Client: My target is a DUF2789 domain-containing protein: MDTSKHTFSTLFQQLGLAADSDSIEDFIVRYSPLPSEVALQDAPFWSDSQAQFLEEGLEDDSDWAEIIDELDARMRH

The starting design is an antibody Fv: VH: QVQLQESGAGLVKPSETLSLTCGVAGGSGSNDAFSWIRQPPGKGLEWIGEIFAKGVKYYNPSLKSRVTISVDTSKSQFSLKLSSVTAADTAVYYCARERKDYNESILIEYWGQGTLVTVSS VL: DIQMTQSPSILSASVGDRVTITCRASQSVRKYKAWYQQKPGKAPTLVIYDTSNLQSGVPSRFSGTESGTEFTLTISSLQPDDFATYYCQQYNRNPFTFGQGTKLEIK

Here is the predicted structure of the unmutated complex.
Amino acid sequence: MDTSKHTFSTLFQQLGLAADSDSIEDFIVRYSPLPSEVALQDAPFWSDSQAQFLEEGLEDDSDWAEIIDELDARMRH
Amino acid sequence: QVQLQESGAGLVKPSETLSLTCGVAGGSGSNDAFSWIRQPPGKGLEWIGEIFAKGVKYYNPSLKSRVTISVDTSKSQFSLKLSSVTAADTAVYYCARERKDYNESILIEYWGQGTLVTVSS
Amino acid sequence: DIQMTQSPSILSASVGDRVTITCRASQSVRKYKAWYQQKPGKAPTLVIYDTSNLQSGVPSRFSGTESGTEFTLTISSLQPDDFATYYCQQYNRNPFTFGQGTKLEIK
């Protein structure tokens, strides 16, 4: 069974952001490192709806949790 | 309407620290971002860095070792410190407010009037 | 760092002229390009953002376009208030970088 595994591309599409690999890398480089005391969903560069999506994706143990955690790890670098 | 006002010493001795404060009036959101830009006399513009109201900050790599930007939300102010200055740091220093572009980036929208800082012995 | 190269450095023109100023980025900056106007002794003011979007309050004679690695600011019928120095800027990547400027002078 092919699961609906989410990628950075599908995550950025859901956030309404440019989702090609270069655009994603630009975003990550632009806003890294995010300070350890700031949760990913609380970062200042999200809109309210983007922040809510990220928060719900983590809290509901949704299909998005794994890729959101991966983005979080990438942005701490 | 957003108003920005730079303040600080206009003369700094070589090897000392340049220190400026920007007062912000109007437009007080938790997602505000603010930046410092400088312009040497008769020359172009150089972005120094930016800070968000929550203290997340990003610096120009060429200046990162010498620059500190901080914010004091209780006073609606943000500041710039640039250490170990030389004559090359003589410039008009601008504080600015950034606008979130729903097209994925944050752009500089409103600028303060600027203040000249001269580095001279 | 992304280098922004403007041309010309100085442009002499008369009221009523159509003028263009060109900027080339050393690598793709996608749509994240802006133009600023700066008058002597004043701070820059935003004219165009995201390549072609006109900032609120800027006259419609200003426009921005792009082709390939270049993008341009056009003033369709130059007015006295338009004599200033113009800077292009990219905000795709840290550090934000500006062109060296184009001084638009009265002929």

How does it sit?

Consultant: All structures and outcomes here are computed, and none is confirmed by experiment. Binder residues carry HC or LC for heavy or light chain, numbered sequentially along each; unlabelled residues are the target's.

HC Glu50 forms a salt bridge with target Arg30, against which LC Asn94 and LC Phe96 rest. HC Phe52, HC Val56 and HC Tyr58 cover Tyr31, Pro35 and Pro44 between them, while the light chain meets Ser23 and Asp26 on a helix.

Client: The first step combines HC Y102D and LC N92R. HC Tyr102 has no stable contact, and LC Asn92 hydrogen-bonds to Asp26. Does this weaken or strengthen the predicted grip?

Consultant: It strengthens the predicted grip greatly, and the variant becomes the incumbent, the design that further mutations build on. LC Arg92 forms a salt bridge with Asp26, the pose shifts, and LC Arg93 loses its own bridge there. Charge pairing plausibly helps, though neither mutation can be credited alone.

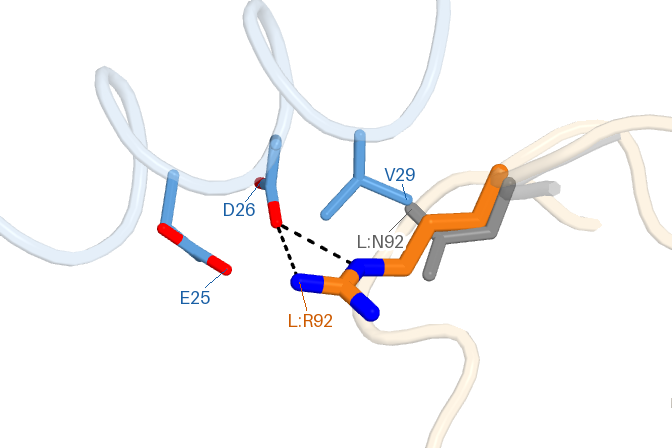
LC N92R near target Glu25, Asp26 and Val29, with the old binder laid onto the new pose, the old side chain gray, the new orange and target residues blue. Throughout, dashed lines are the polar contacts of just the one model drawn; the text counts only contacts that most of the models share.

Client: HC E50I and HC F52K replace the partner of target Arg30 and a ring lying on Pro44. Is this variant predicted to bind more strongly?

Consultant: No, it is predicted to bind far more weakly. No reliable pose emerges, so I can only infer that losing the acid and adding a positive charge near target Arg30 suit the site poorly.

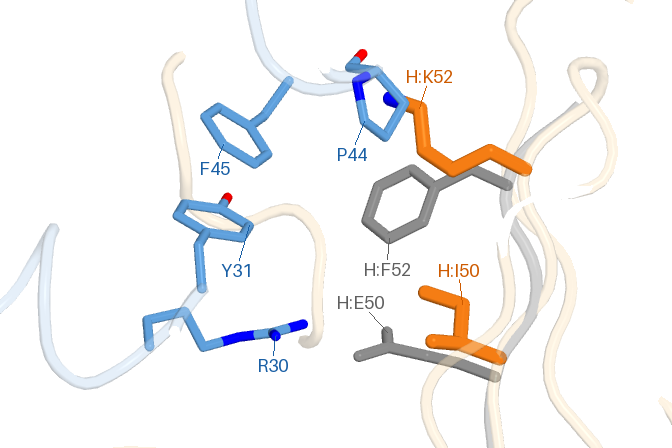
HC E50I and HC F52K, laid onto the earlier pose, near target Arg30, Tyr31, Pro44 and Phe45.

Client: LC Arg92 pairs with Asp26, and LC Arg93 now touches Val29. Do LC R92F and LC R93I together raise, lower or preserve modelled binding?

Consultant: They lower it sharply in the prediction, and the binder's placement is uncertain. Two hydrophobic side chains probably leave the acidic helix short of charged partners.

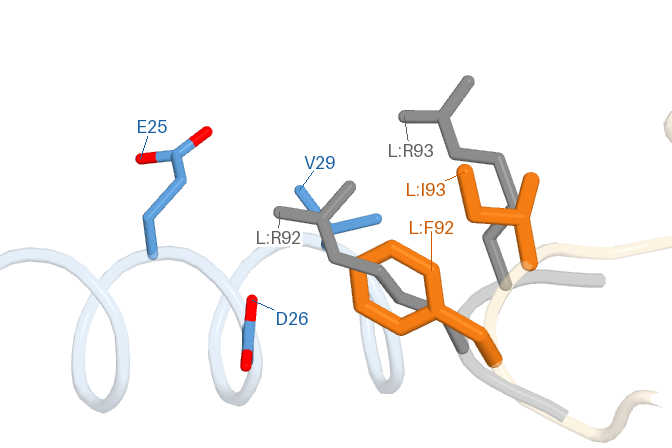
LC R92F and LC R93I beside target Glu25, Asp26 and Val29.

Client: HC Ile106 leans on Tyr31, and its backbone hydrogen-bonds to target Arg30. Should I expect HC I106Y to bind worse than the incumbent?

Consultant: No, it is expected to bind better, and it is carried forward. The tyrosine makes backbone hydrogen bonds to target Arg30 and Tyr31 and packs against Tyr31 and Phe45. HC Glu98 also gains a salt bridge to that arginine. The ring likely spans this aromatic patch better than isoleucine does.

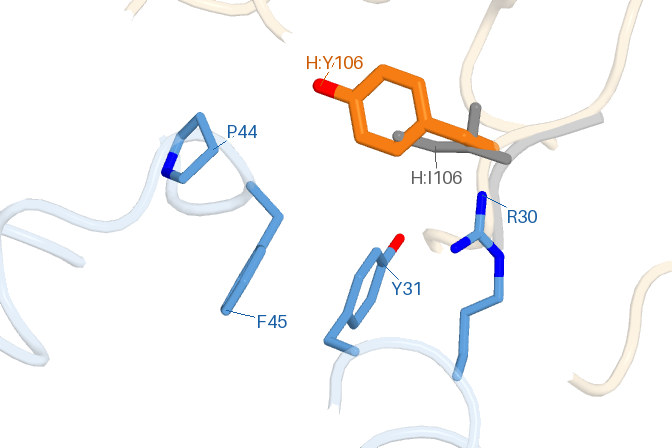
HC I106Y with target Arg30, Tyr31, Pro44 and Phe45.

Client: HC Val56 sits against Pro35, Val38 and Pro44, while LC Arg30 bridges to Asp22 and Asp26. Does HC V56I with LC R30S loosen or tighten the computed hold?

Consultant: The computed hold is much looser. Isoleucine keeps the same neighbours, but serine offers only a hydrogen bond to Asp26, and LC Tyr32 loses its bond to that residue. The missing salt bridges are the likelier cause, although the mutations are not separated.

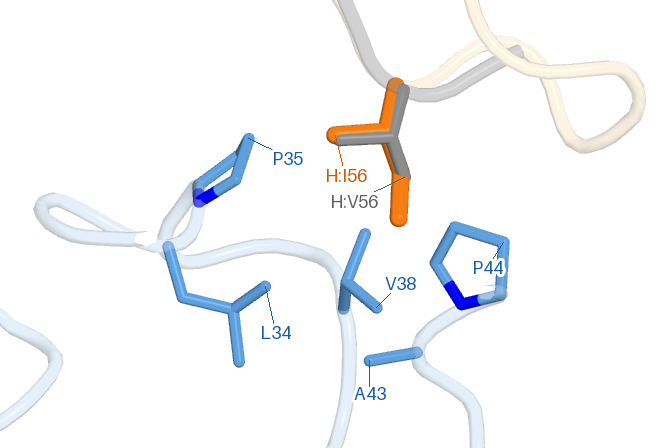
HC V56I among target Pro35, Val38, Ala43 and Pro44.

Client: HC V56S alone changes that same valine. Is stronger binding predicted?

Consultant: No, much weaker binding is predicted. Serine still reaches Pro44 but lets go of Pro35 and Val38. It seems too small and polar for this hydrophobic surface.

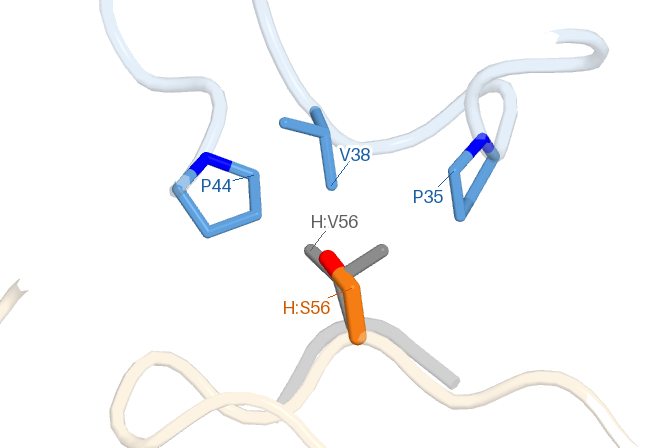
HC V56S facing target Pro35, Val38 and Pro44.

Client: LC R92P replaces the arginine that pairs with Asp26 and now also touches Val29. Does predicted binding rise, fall or hold?

Consultant: Predicted binding falls steeply. Proline rests on Asp26 without pairing with its charge, LC Tyr32 loses contact with that aspartate, and LC Arg30 stops packing on it. The lost bridge probably matters, and proline may also constrain the loop.

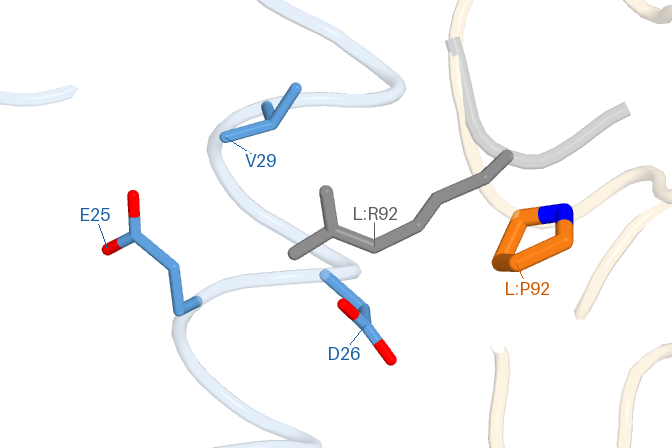
LC R92P next to target Glu25, Asp26 and Val29.

Client: HC Asn31 hydrogen-bonds to the Trp46 backbone, and LC Arg30 holds Asp22 and Asp26. Is HC N31G with LC R30K expected to bind worse than the incumbent?

Consultant: Yes, far worse by prediction. Glycine only grazes Pro44, and lysine bridges to Asp26 alone. LC Arg93 gains a bridge to Asp26, but LC Tyr32 disengages. Arginine's broad charged tip may be needed to span both acids, though the lost backbone bond could also contribute.

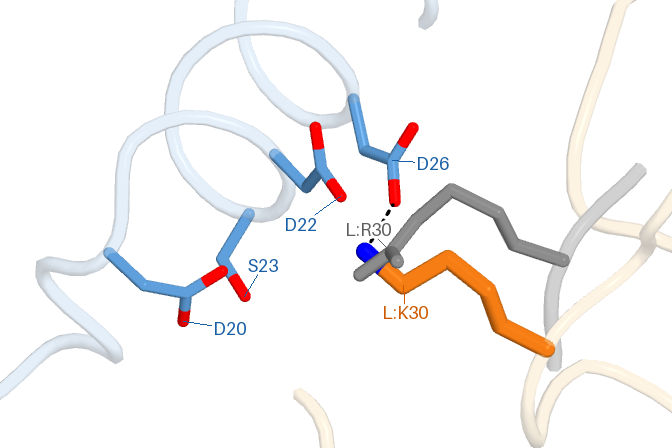
LC R30K near target Asp20, Asp22, Ser23 and Asp26.

Client: HC Ser30 has no lasting contact, and HC Lys100 hydrogen-bonds to the Phe45 backbone. Do HC S30V and HC K100N weaken or strengthen the modelled grip?

Consultant: They weaken the modelled grip. Valine just brushes Pro44, and asparagine has no steady partner. HC Glu104 also leaves Leu17 and Tyr31, and HC Tyr106 leaves Phe45, so the long lysine may anchor this loop, CDR-H3. The valine's share is unknown.

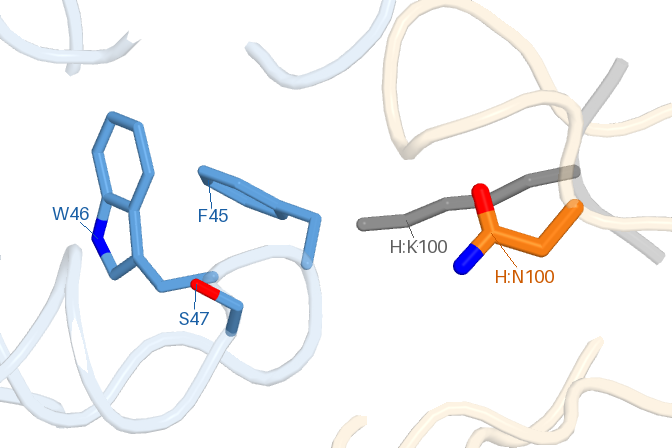
HC K100N beside target Phe45, Trp46 and Ser47.

Client: HC Glu104 touches Leu17 and bonds through its backbone to Tyr31. Is HC E104L predicted to bind more strongly?

Consultant: Yes, stronger binding is predicted, and this becomes the incumbent. Leucine keeps those contacts and adds Phe27, Phe45 and Trp46. HC Asn103 gains a hydrogen bond to the Ala18 backbone, while HC Tyr106 stops packing on Tyr31. Such a hydrophobic pocket presumably accepts leucine more readily than a charge that must shed water.

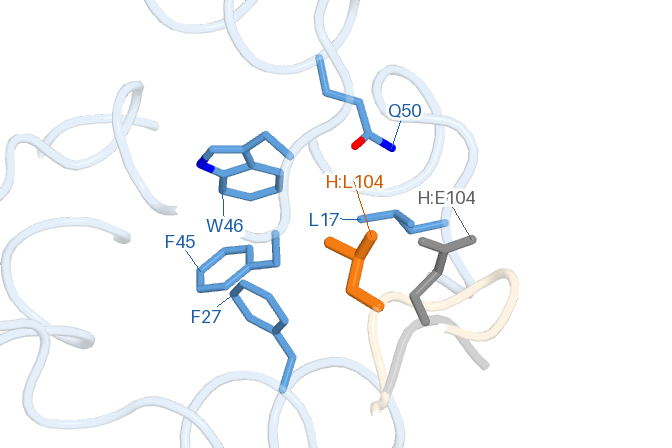
HC E104L among target Leu17, Phe27, Phe45 and Trp46.

Client: HC L104D changes that leucine, and HC Y58D replaces a tyrosine that lies on Tyr31 and bonds to its backbone. Does the pair raise, lower or preserve computed binding?

Consultant: It lowers computed binding. HC Asp58 makes no stable contact, and HC Asp104 retains only Leu17 and the backbone bond to Tyr31. Both give up packing against aromatic rings, so either could be responsible.

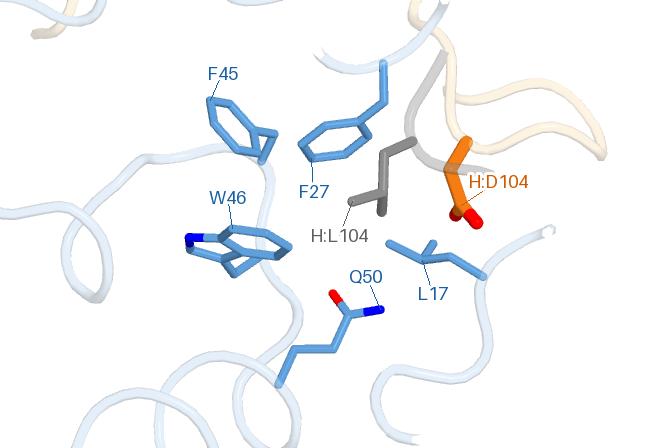
HC L104D with target Leu17, Phe27, Phe45 and Trp46.

Client: HC Phe52 lies against Tyr31 and Pro44, and LC Arg30 still spans Asp22 and Asp26. Should I expect HC F52Y with LC R30G to bind worse than the incumbent?

Consultant: Yes, expect much worse binding. Tyrosine keeps only Pro44, glycine has no steady contact, and HC Glu98 loses its bridge to target Arg30. Removing LC Arg30 is again a suspect, but the added hydroxyl may cost something too.

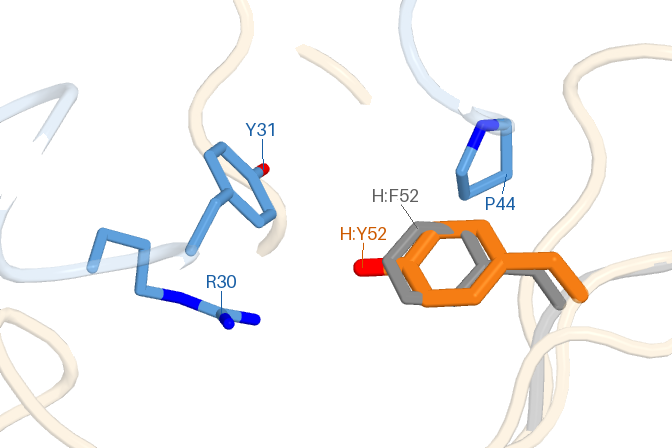
HC F52Y near target Arg30, Tyr31 and Pro44.

Client: HC V56I enlarges the valine on Pro35, Val38 and Pro44, and HC L104F enlarges the leucine in the hydrophobic pocket. Is the predicted grip weaker or stronger?

Consultant: The predicted grip is far weaker. Isoleucine trades Pro35 for Ala43. Phenylalanine lies on Asp26 and Phe27, losing Leu17, Phe45 and Trp46. The ring may be too bulky for the pocket, though this step cannot apportion the loss.

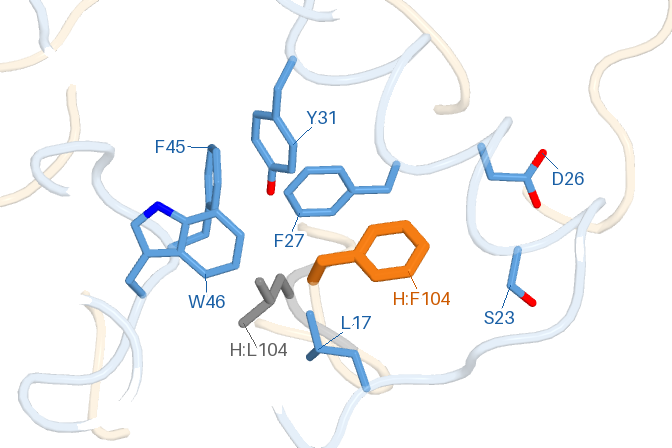
HC L104F amid target Leu17, Asp26, Phe27, Phe45 and Trp46.

Client: HC Asn103 bonds to the Ala18 backbone, and LC Arg92 engages Asp26 and Val29. Is HC N103Y with LC R92Y predicted to bind more strongly?

Consultant: No, it is predicted to bind much more weakly. HC Tyr103 finds no lasting partner, and LC Tyr92 keeps both neighbours but swaps the salt bridge for a hydrogen bond. HC Glu98 and LC Asn94 lose their bonds to target Arg30. The missing charge and the missing Ala18 bond may both count.

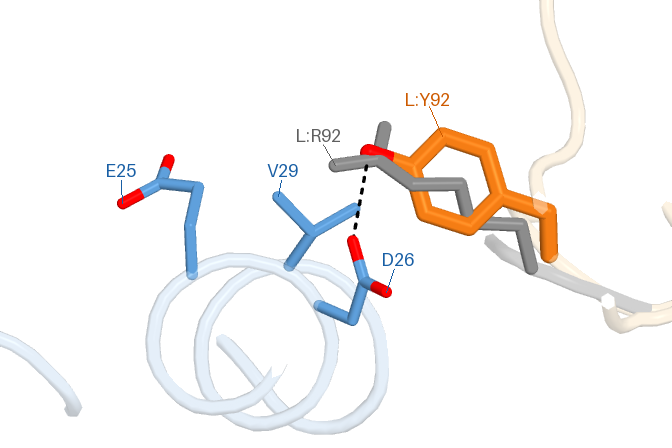
LC R92Y beside target Glu25, Asp26 and Val29.

Client: HC Tyr106 now rests on Phe45. Does HC Y106K raise, lower or preserve expected binding?

Consultant: It lowers expected binding greatly. Lysine bonds to the backbone of target Arg30 and lies along that residue and Tyr31. The light chain gains contacts there, but HC Glu50 loses its salt bridge, and HC Asn31 its bonds to the Pro44 and Trp46 backbones. Exchanging a ring for a positive charge beside an arginine probably disturbs this network.

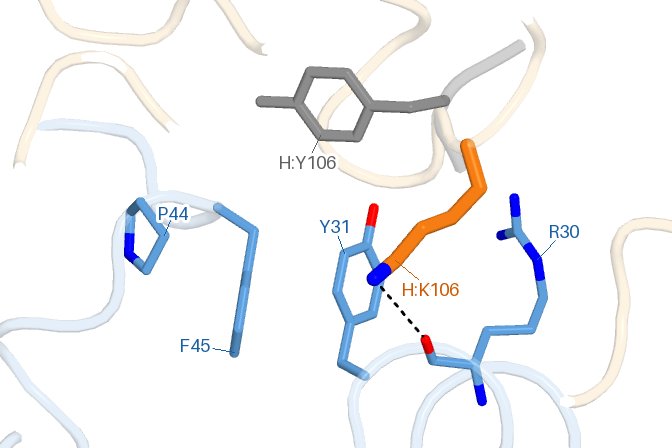
HC Y106K with target Arg30, Tyr31, Pro44 and Phe45.

Client: Which design comes out best overall?

Consultant: The one carrying HC Y102D, HC E104L, HC I106Y and LC N92R. It is predicted to bind far better than the start, with a confidently modelled interface.

Its sequence is: VH: QVQLQESGAGLVKPSETLSLTCGVAGGSGSNDAFSWIRQPPGKGLEWIGEIFAKGVKYYNPSLKSRVTISVDTSKSQFSLKLSSVTAADTAVYYCARERKDDNLSYLIEYWGQGTLVTVSS VL: DIQMTQSPSILSASVGDRVTITCRASQSVRKYKAWYQQKPGKAPTLVIYDTSNLQSGVPSRFSGTESGTEFTLTISSLQPDDFATYYCQQYRRNPFTFGQGTKLEIK

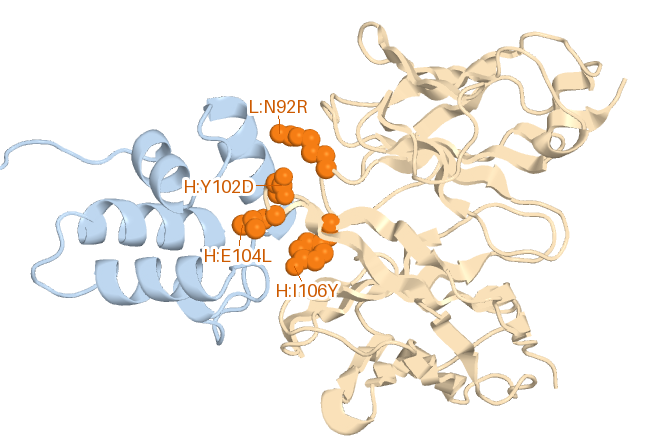
The whole final complex, with the target pale blue, the binder pale orange and side chains that differ from the start as orange spheres.

Client: What does this target want from a binder?

Consultant: The predictions favor arginines at LC 30 and LC 92 facing the acidic stretch of Asp22 and Asp26, and the acids HC Glu50 and HC Glu98 around target Arg30. On the nonpolar surfaces they favor a close fit: HC Leu104 among Leu17, Phe27, Phe45 and Trp46, HC Tyr106 on Phe45, and HC Val56 against Pro35, Val38 and Pro44.

They also support keeping the rings of HC Phe52 and HC Tyr58 on Tyr31, and the bonds from HC Asn31, HC Lys100 and HC Asn103 to the target backbone, though that evidence comes from paired mutations. They argue against replacing either of those light-chain arginines, against serine at HC 56, acids at HC 104 and lysine at HC 106, and more tentatively against extra bulk at HC 56 or HC 104.